Substitutions in a nanobody against an Actinomadura sigma factor domain protein

An aspartate in a target loop, paired with both a lysine and an arginine of the starting nanobody, is the most distinctive residue of this site. The target is an RNA polymerase sigma factor 70 region 4 type 2 domain-containing protein from Actinomadura. All structures and outcomes here are computed predictions, and real binding may differ.

Target sequence: MGKHTGSLAPGLPGERARPAVVARAFQTLPSAHREILTETVFRDRSVNEAAATLGVPVDVVKVRVYHALRALNTALSAPHPMM

Starting nanobody: AVQLQASGGGFVQPGGSLRLSCAASGFSLDLKNMGWFRQAPGKEREFVSAISWYPDITYYADSVKGRFTISRDNSKNTVYLQMNSLRAEDTATYYCARILLLLPRPEDPGGGADVWGQGTQVTVSS

Co-folded model of the target and the binder:
Amino acid sequence: MGKHTGSLAPGLPGERARPAVVARAFQTLPSAHREILTETVFRDRSVNEAAATLGVPVDVVKVRVYHALRALNTALSAPHPMM
Amino acid sequence: AVQLQASGGGFVQPGGSLRLSCAASGFSLDLKNMGWFRQAPGKEREFVSAISWYPDITYYADSVKGRFTISRDNSKNTVYLQMNSLRAEDTATYYCARILLLLPRPEDPGGGADVWGQGTQVTVSS
């Protein structure tokens, strides 16, 4: 059963976001996306910490995280990853 | 450790108000979507409200729209749910959750959540 109260909707990583599936999708991403997700999602850094580590303004971190998460979500939902 | 601690539940008369708090530890809210869910005995867990981090948008289930307000204070690493005009059907255990990627859809209200808090009981009775 691996579902919550319903079927997994397109674009949501929930039910089908097993570690191996997530790891495979993550590896399909451009290195810039992998870098920002490593800091903010896997290491749980704050926006200020990530900005300091990467040497960029806070608003740049936010934009990068947003786009990286959308790319990851697309990779998790697609029948064939885009690259 | 990554944790969410929900509090602020209690017993209240119909028409009353409560404010729930969800304190996060082990991670920062500033890059995370957060949500509130509830479960009454014998029912499935249902979506109540969510707040996205970017863009900064709030979402509400139809049953609570206009009565509940979700907010967050990133400086206190805490999400709030202000519940006004409470009704008996609002009686449930309320849970906060971190939503990693996208906001849940109505047909899968817990689908995107990766961290769940302990529940806090809200009881609305005369």

Numbering runs sequentially along each chain, without an antibody scheme. Every substitution is in the binder, whose binding loops are CDR1, CDR2 and CDR3. Each candidate is made from and compared with the template, the best design so far.

1. What does glutamine in place of Ser28 in CDR1 do? Result: Predicted binding is about the same, and the template stays. Contact with target Ser46 gives way to a backbone hydrogen bond to target Asp44. The binder shifts, and its Phe27 and Lys32 lose contacts, perhaps cancelling the gain.

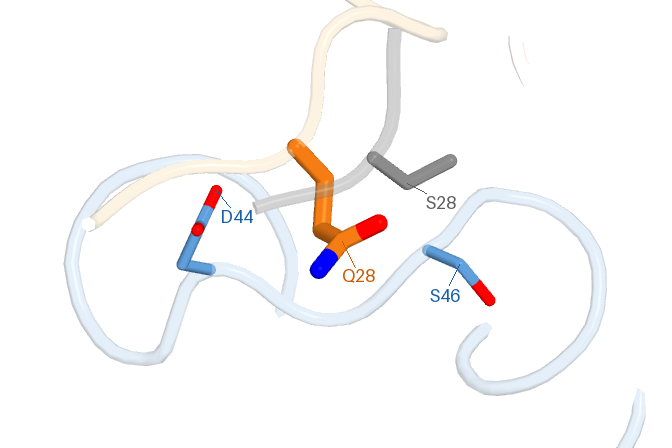
Glutamine (orange) in place of Ser28 (gray), with target Asp44 and Ser46 (blue). Each close-up shows one of several predicted models, with close polar atoms joined by dashes; only those that persist from model to model count as bonds in the text.

2. How does valine in place of Ala113 in CDR3 fare? Result: It is expected to help, and this candidate becomes the template. Alanine has no stable contact, whereas valine grazes target Ala17. The binder moves and its Asp108 meets target Pro13, so the benefit may lie in how the loop sits.

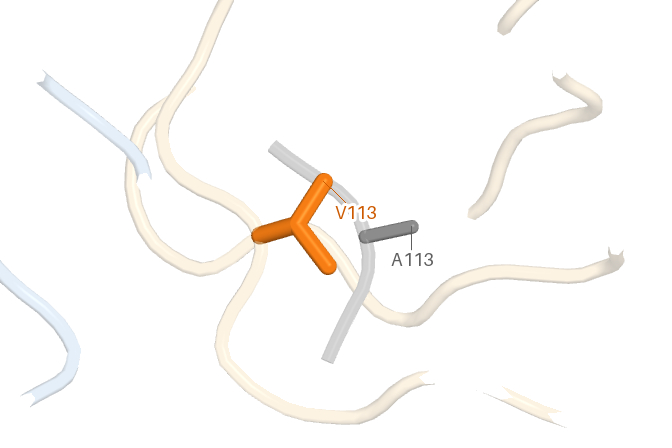
Valine in place of Ala113, with no target residue near enough to draw.

3. What follows from histidine in place of Ser28 and aspartate in place of Leu31, both in CDR1? Result: Predicted binding is far weaker, and the binder cannot be placed reliably. Ser28 lies against target Ser46, and Leu31 against target Thr40 and Val47. Burying a charge in leucine's spot is probably costly, though the substitutions are not separated.

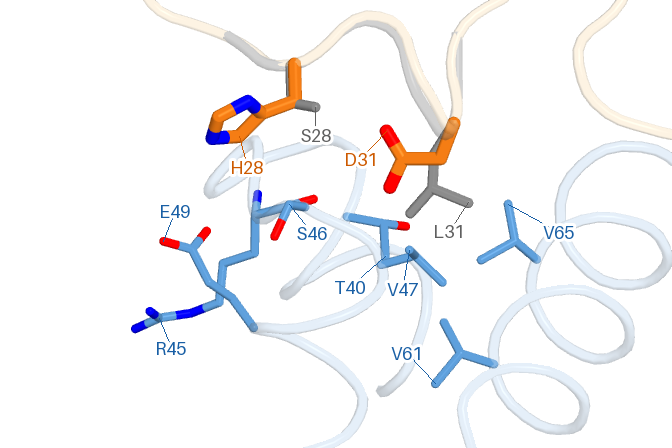
His28 and Asp31 overlaid on the template's pose, with target Thr40, Ser46 and Val47.

4. What about proline in place of Phe27 with arginine in place of Ser28? Result: The candidate is predicted to bind worse, with an uncertain pose. The original residues rest on target Asp44 and Ser46. Proline removes an aromatic ring and restricts the backbone, while arginine adds bulk and charge. Either could disturb CDR1.

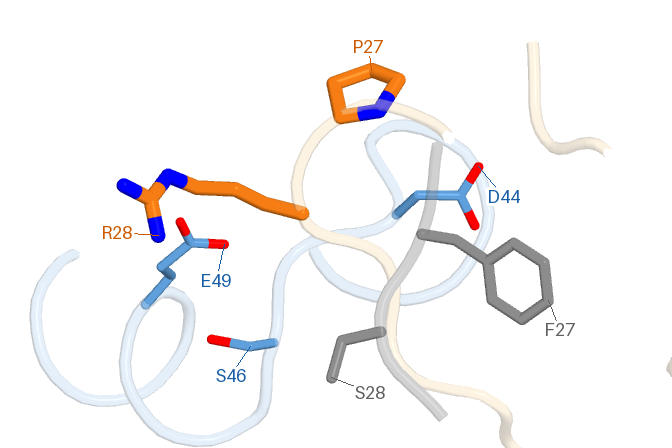
Pro27 and Arg28 overlaid on the template's pose, with target Asp44, Ser46 and Glu49.

5. Does serine in place of Pro104 in CDR3 matter? Result: Predicted affinity is essentially unchanged, so proline stays. Neither residue holds a steady contact. A shift separates binder Asp108 from target Pro13, suggesting that this contact contributes little.

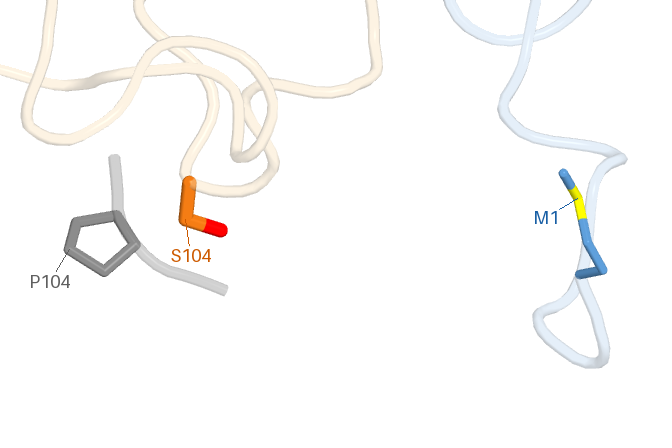
Serine in place of Pro104, with target Met1.

6. What does serine in place of Leu31 do? Result: The modelled interface deteriorates sharply, leaving no dependable pose. Small, polar serine probably cannot cover target Thr40 and Val47 as leucine does. Losing this hydrophobic side chain appears costly even when no charge is introduced.

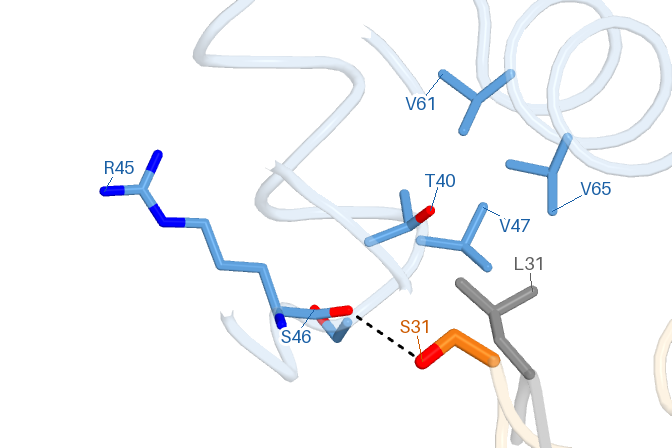
Serine in place of Leu31, with target Thr40, Val47, Val61 and Val65.

7. How does leucine in place of Asp30 in CDR1 fare? Result: Predicted affinity is much lower, and the binder's placement is uncertain. Asp30 touches target Ser46 and Val47 and hydrogen bonds to the Val47 backbone. Leucine has a similar shape, but its side chain cannot make that bond, a likely reason for the loss.

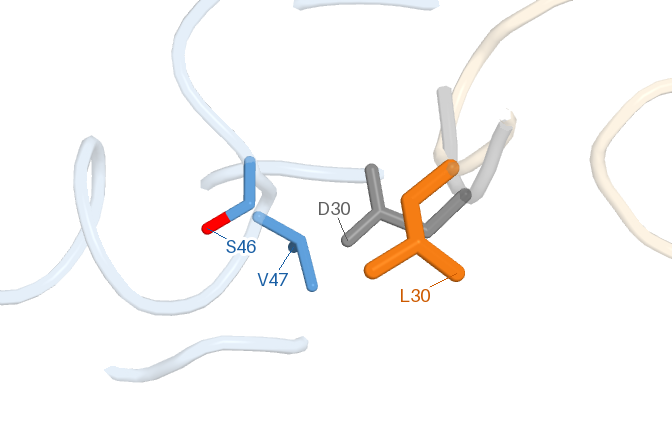
Leucine in place of Asp30, overlaid on the template's pose, with target Ser46 and Val47.

8. And phenylalanine in place of Asp30? Result: This too is expected to hurt greatly, and no reliable pose emerges. A larger hydrophobic surface apparently cannot make up for the hydrogen bond to target Val47.

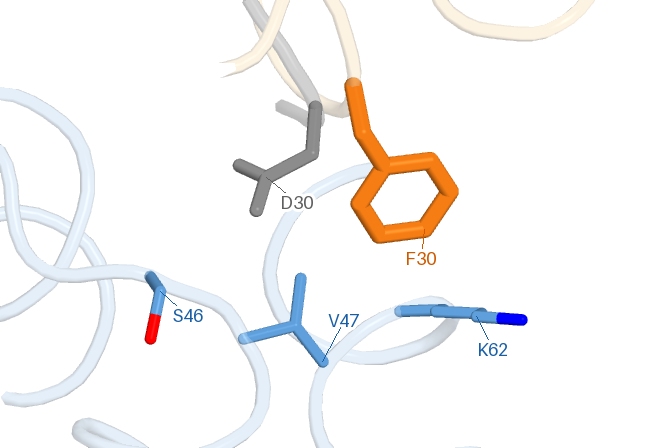
Phenylalanine in place of Asp30, with target Ser46, Val47 and Lys62.

9. What comes of glutamate in place of Asp108 in CDR3? Result: Predicted binding holds level, and the template is kept. The longer side chain retains the charge but loses contact with target Pro13 as the binder shifts. As in candidate 5, that contact seems dispensable.

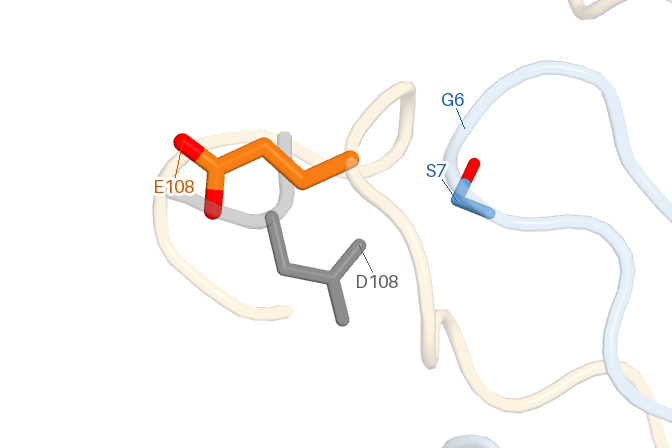
Glutamate in place of Asp108, with the template overlaid on the new pose, beside target Gly6 and Ser7.

10. What happens with phenylalanine in place of both Leu102 and Pro109 in CDR3? Result: Predicted binding is far stronger, making this the template. Phe102 brushes target Asn73, where leucine has no steady contact, while position 109 loses its light touch on target Met1 and His4. In the shifted pose, binder Leu100 meets target Val22, binder Leu103 meets target Arg16, and binder Gly111 gains a backbone hydrogen bond with that arginine. The gain may come from reseating the loop, and neither substitution can be credited alone.

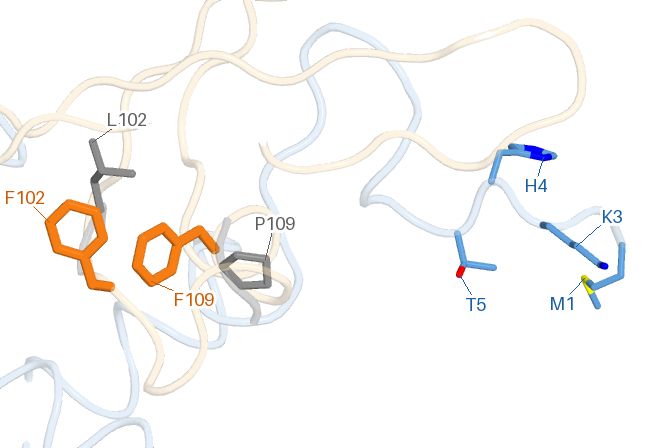
Phenylalanines in place of Leu102 and Pro109, with target Met1, Lys3, His4 and Thr5.

11. What is the effect of glycine in place of Arg98 in CDR3? Result: The candidate is predicted to bind far worse and has no trustworthy pose. Glycine removes the salt bridge to target Asp44, a probable anchor, and may also loosen the base of the loop.

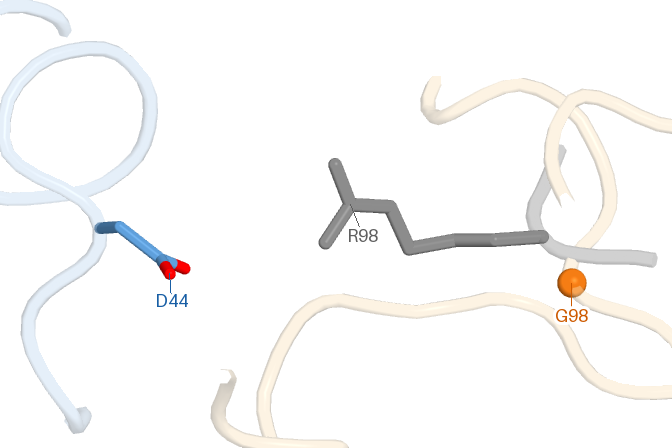
Glycine in place of Arg98, with target Asp44.

12. How do isoleucine in place of Phe27 and lysine in place of Gly111 fare? Result: Predicted affinity is far lower, with the pose unresolved. Phe27 lies on target Asp44, and Gly111 in CDR3 bonds backbone to backbone with target Glu15, Arg16 and Ala17. Either losing the ring or crowding that pairing could be responsible.

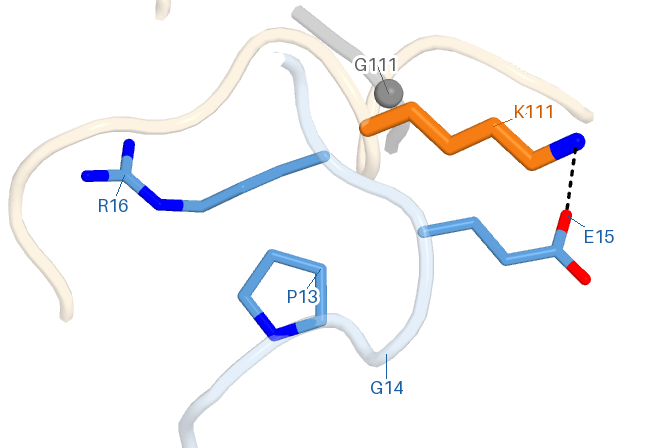
Lysine in place of Gly111, with target Pro13, Gly14, Glu15 and Arg16.

13. What about phenylalanine in place of Leu100 and histidine in place of Gly110, both in CDR3? Result: The modelled interface deteriorates greatly. Phe100 keeps target Val22 and Val41 and trades Ala17 for Phe42 and Leu72, while position 110 grazes target Arg16 instead of Gly14. The binder shifts, and its Val113 and Trp116 lose hydrogen bonds to target Gly14 and Leu12. Added bulk at either position may pull it away from this target loop.

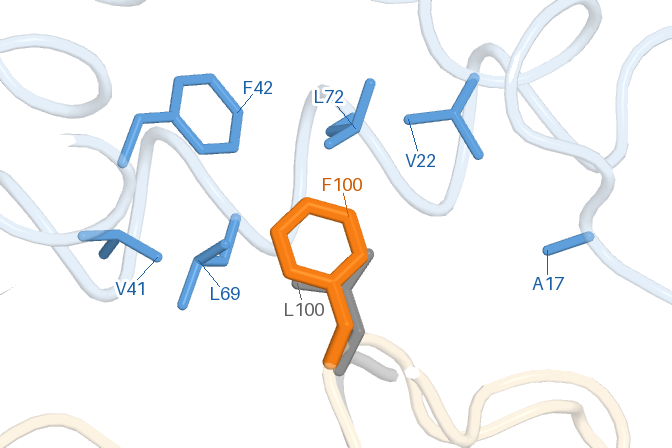
Phenylalanine in place of Leu100, with target Ala17, Val22, Val41, Phe42 and Leu72.

14. What follows from glutamate in place of Pro55 in CDR2 and glycine in place of Leu103 in CDR3? Result: The modelled interface improves, and both enter the template. Position 55 loses a faint contact with target Tyr66, and glycine only skims target Arg16, which leucine lies against. Binder Leu31 gains contact with target Val65, but the contacts do not clearly explain the improvement or show which substitution drives it.

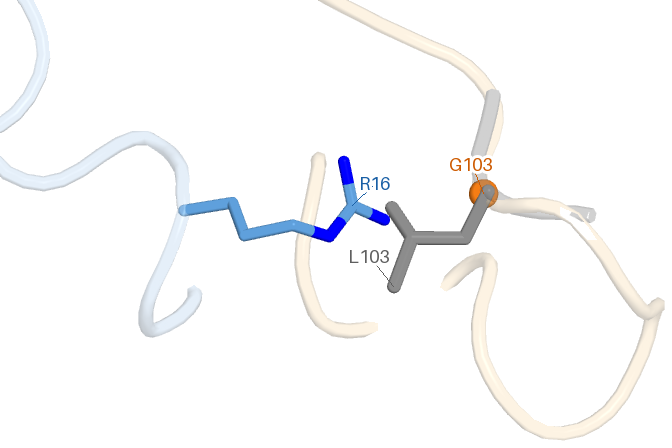
Glycine in place of Leu103, with target Arg16.

15. What do methionine in place of Asp30 and glutamate in place of Gly111 do? Result: Predicted binding is much weaker. Glu111 keeps the backbone pairing and leans on target Arg16. Met30 still touches target Val47 but lacks the hydrogen bond, and binder Arg98 loses its salt bridge to target Asp44. Candidates 7 and 8 make position 30 the likelier cause, without clearing Glu111.

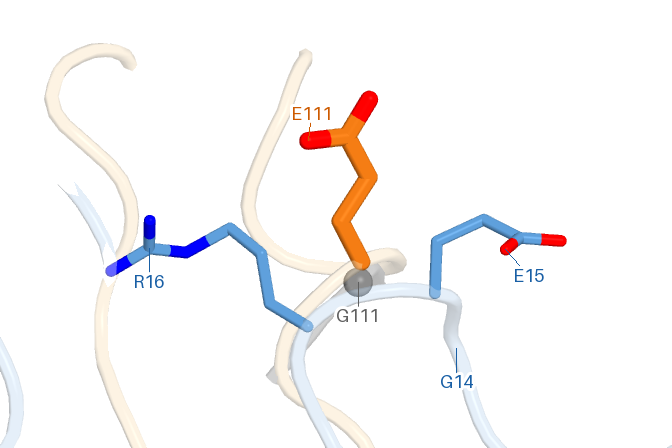
Glutamate in place of Gly111, with target Gly14, Glu15 and Arg16.

16. How does lysine in place of Asp30 fare alongside arginine in place of Asp114 in CDR3? Result: The pair is expected to hurt severely, and the binder finds no clear placement. Both reverse a charge. Asp114 only grazes target Pro13 and Ala17, so losing the bond from Asp30 to target Val47 may be explanation enough.

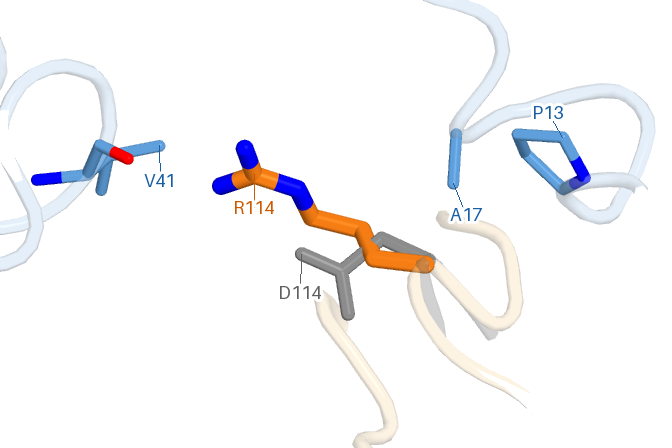
Arginine in place of Asp114, overlaid on the template's pose, with target Pro13, Ala17 and Val41.

17. What happens with leucine in place of Gly103 and alanine in place of Val113? Result: Predicted affinity is much lower with these starting residues restored. Position 103 brushes target Gly14 instead of Arg16, and position 113 loses its backbone bond to Gly14. As the binder shifts, its Leu100 leaves target Val22, and its Gly111 and Trp116 lose bonds to target Glu15 and Leu12. One or both positions probably help seat CDR3.

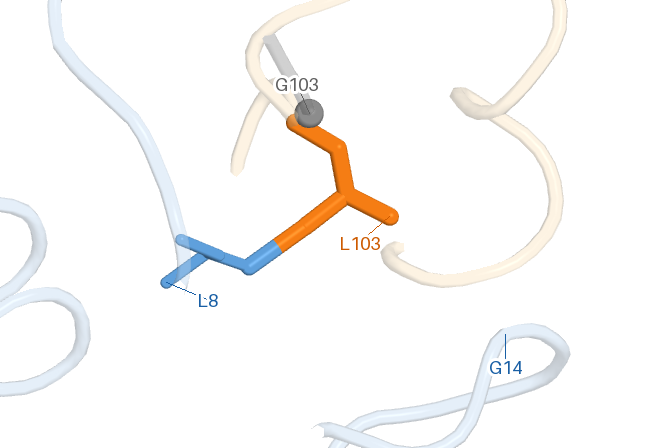
Leucine in place of Gly103, with the template overlaid on the new pose, beside target Leu8 and Gly14.

18. What comes of arginine in place of Phe27 and glutamine in place of Trp53 in CDR2? Result: The candidate is predicted to bind far worse, and its pose is uncertain. Trp53 spreads across target Lys62, Val65, Tyr66 and Leu69, a helix face that glutamine is unlikely to cover. Losing the Phe27 ring beside target Asp44 may contribute too.

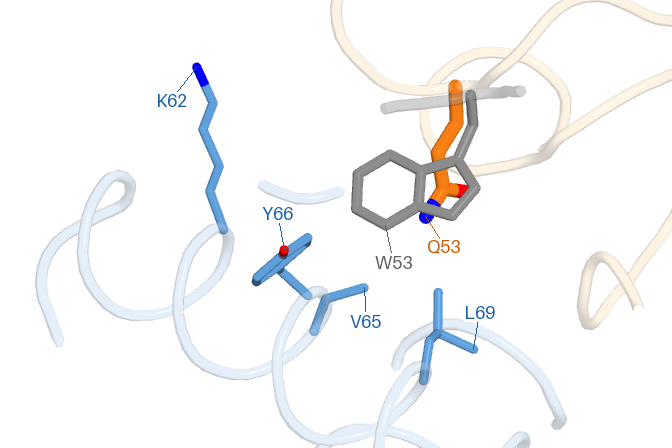
Glutamine in place of Trp53, with target Lys62, Val65, Tyr66 and Leu69.

19. What about histidine in place of Leu101 and valine in place of Gly112, both in CDR3? Result: Predicted binding is far weaker, and the binder adopts a different pose. Leu101 nestles among target Leu69, Leu72, Asn73 and Leu76, whereas the more polar histidine makes no lasting contact. Position 112 still grazes target Arg16 and Ala17. Lost hydrophobic packing is a plausible cause, though valine may also strain the loop.

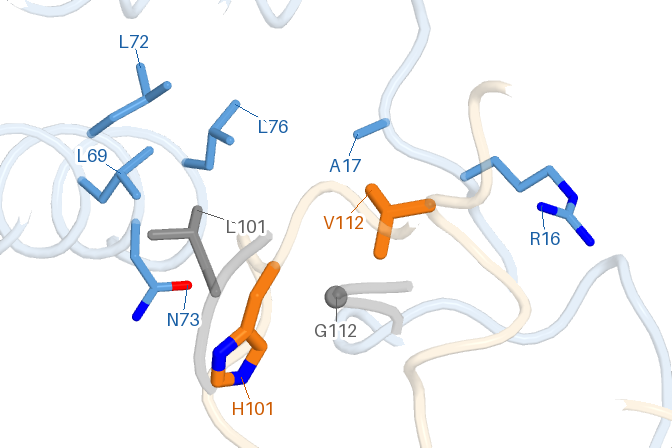
His101 and Val112, with target Arg16, Ala17, Leu69, Leu72, Asn73 and Leu76.

The best design is candidate 14, which is predicted to bind far better than the start, with a confidently modelled interface. It carries the substitutions to Glu55, Phe102, Gly103, Phe109 and Val113.

Final nanobody: AVQLQASGGGFVQPGGSLRLSCAASGFSLDLKNMGWFRQAPGKEREFVSAISWYEDITYYADSVKGRFTISRDNSKNTVYLQMNSLRAEDTATYYCARILLFGPRPEDFGGGVDVWGQGTQVTVSS

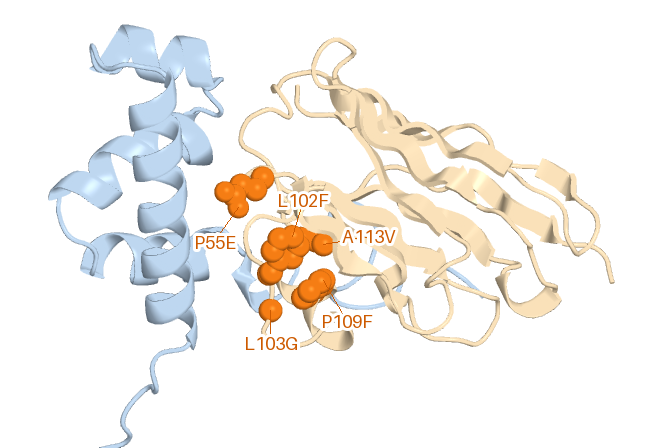
The final complex, with the target pale blue, the binder pale orange and side chains that differ from the start as orange spheres.

Around target Asp44, the predictions favor positive partners, binder Lys32 and Arg98, with the Phe27 ring alongside. Next to them they favor Asp30 as a hydrogen bond acceptor for the target's Val47 backbone, and hydrophobic Leu31 against target Thr40, Val47 and Val65. Single substitutions support Asp30, Leu31 and Arg98 most directly.

On the target's helices, the predictions favor aromatic Trp53 and Tyr54 and aliphatic Leu100 and Leu101 in the binder, judging from contacts and paired substitutions. They also favor a CDR3 whose Gly111 and Val113 pair with the target backbone from Gly14 to Ala17, while framework Arg45, Tyr95 and Trp116 hold target Leu8, Pro10 and Leu12. Residues with little direct contact can matter, apparently by shaping this loop.

The changes to avoid are hydrophobic residues at binder position 30, small polar ones at 31 and the loss of Arg98. Less certainly, the predictions also disfavor polar replacements at 53 or 101 and extra bulk at 100 or 110 to 112.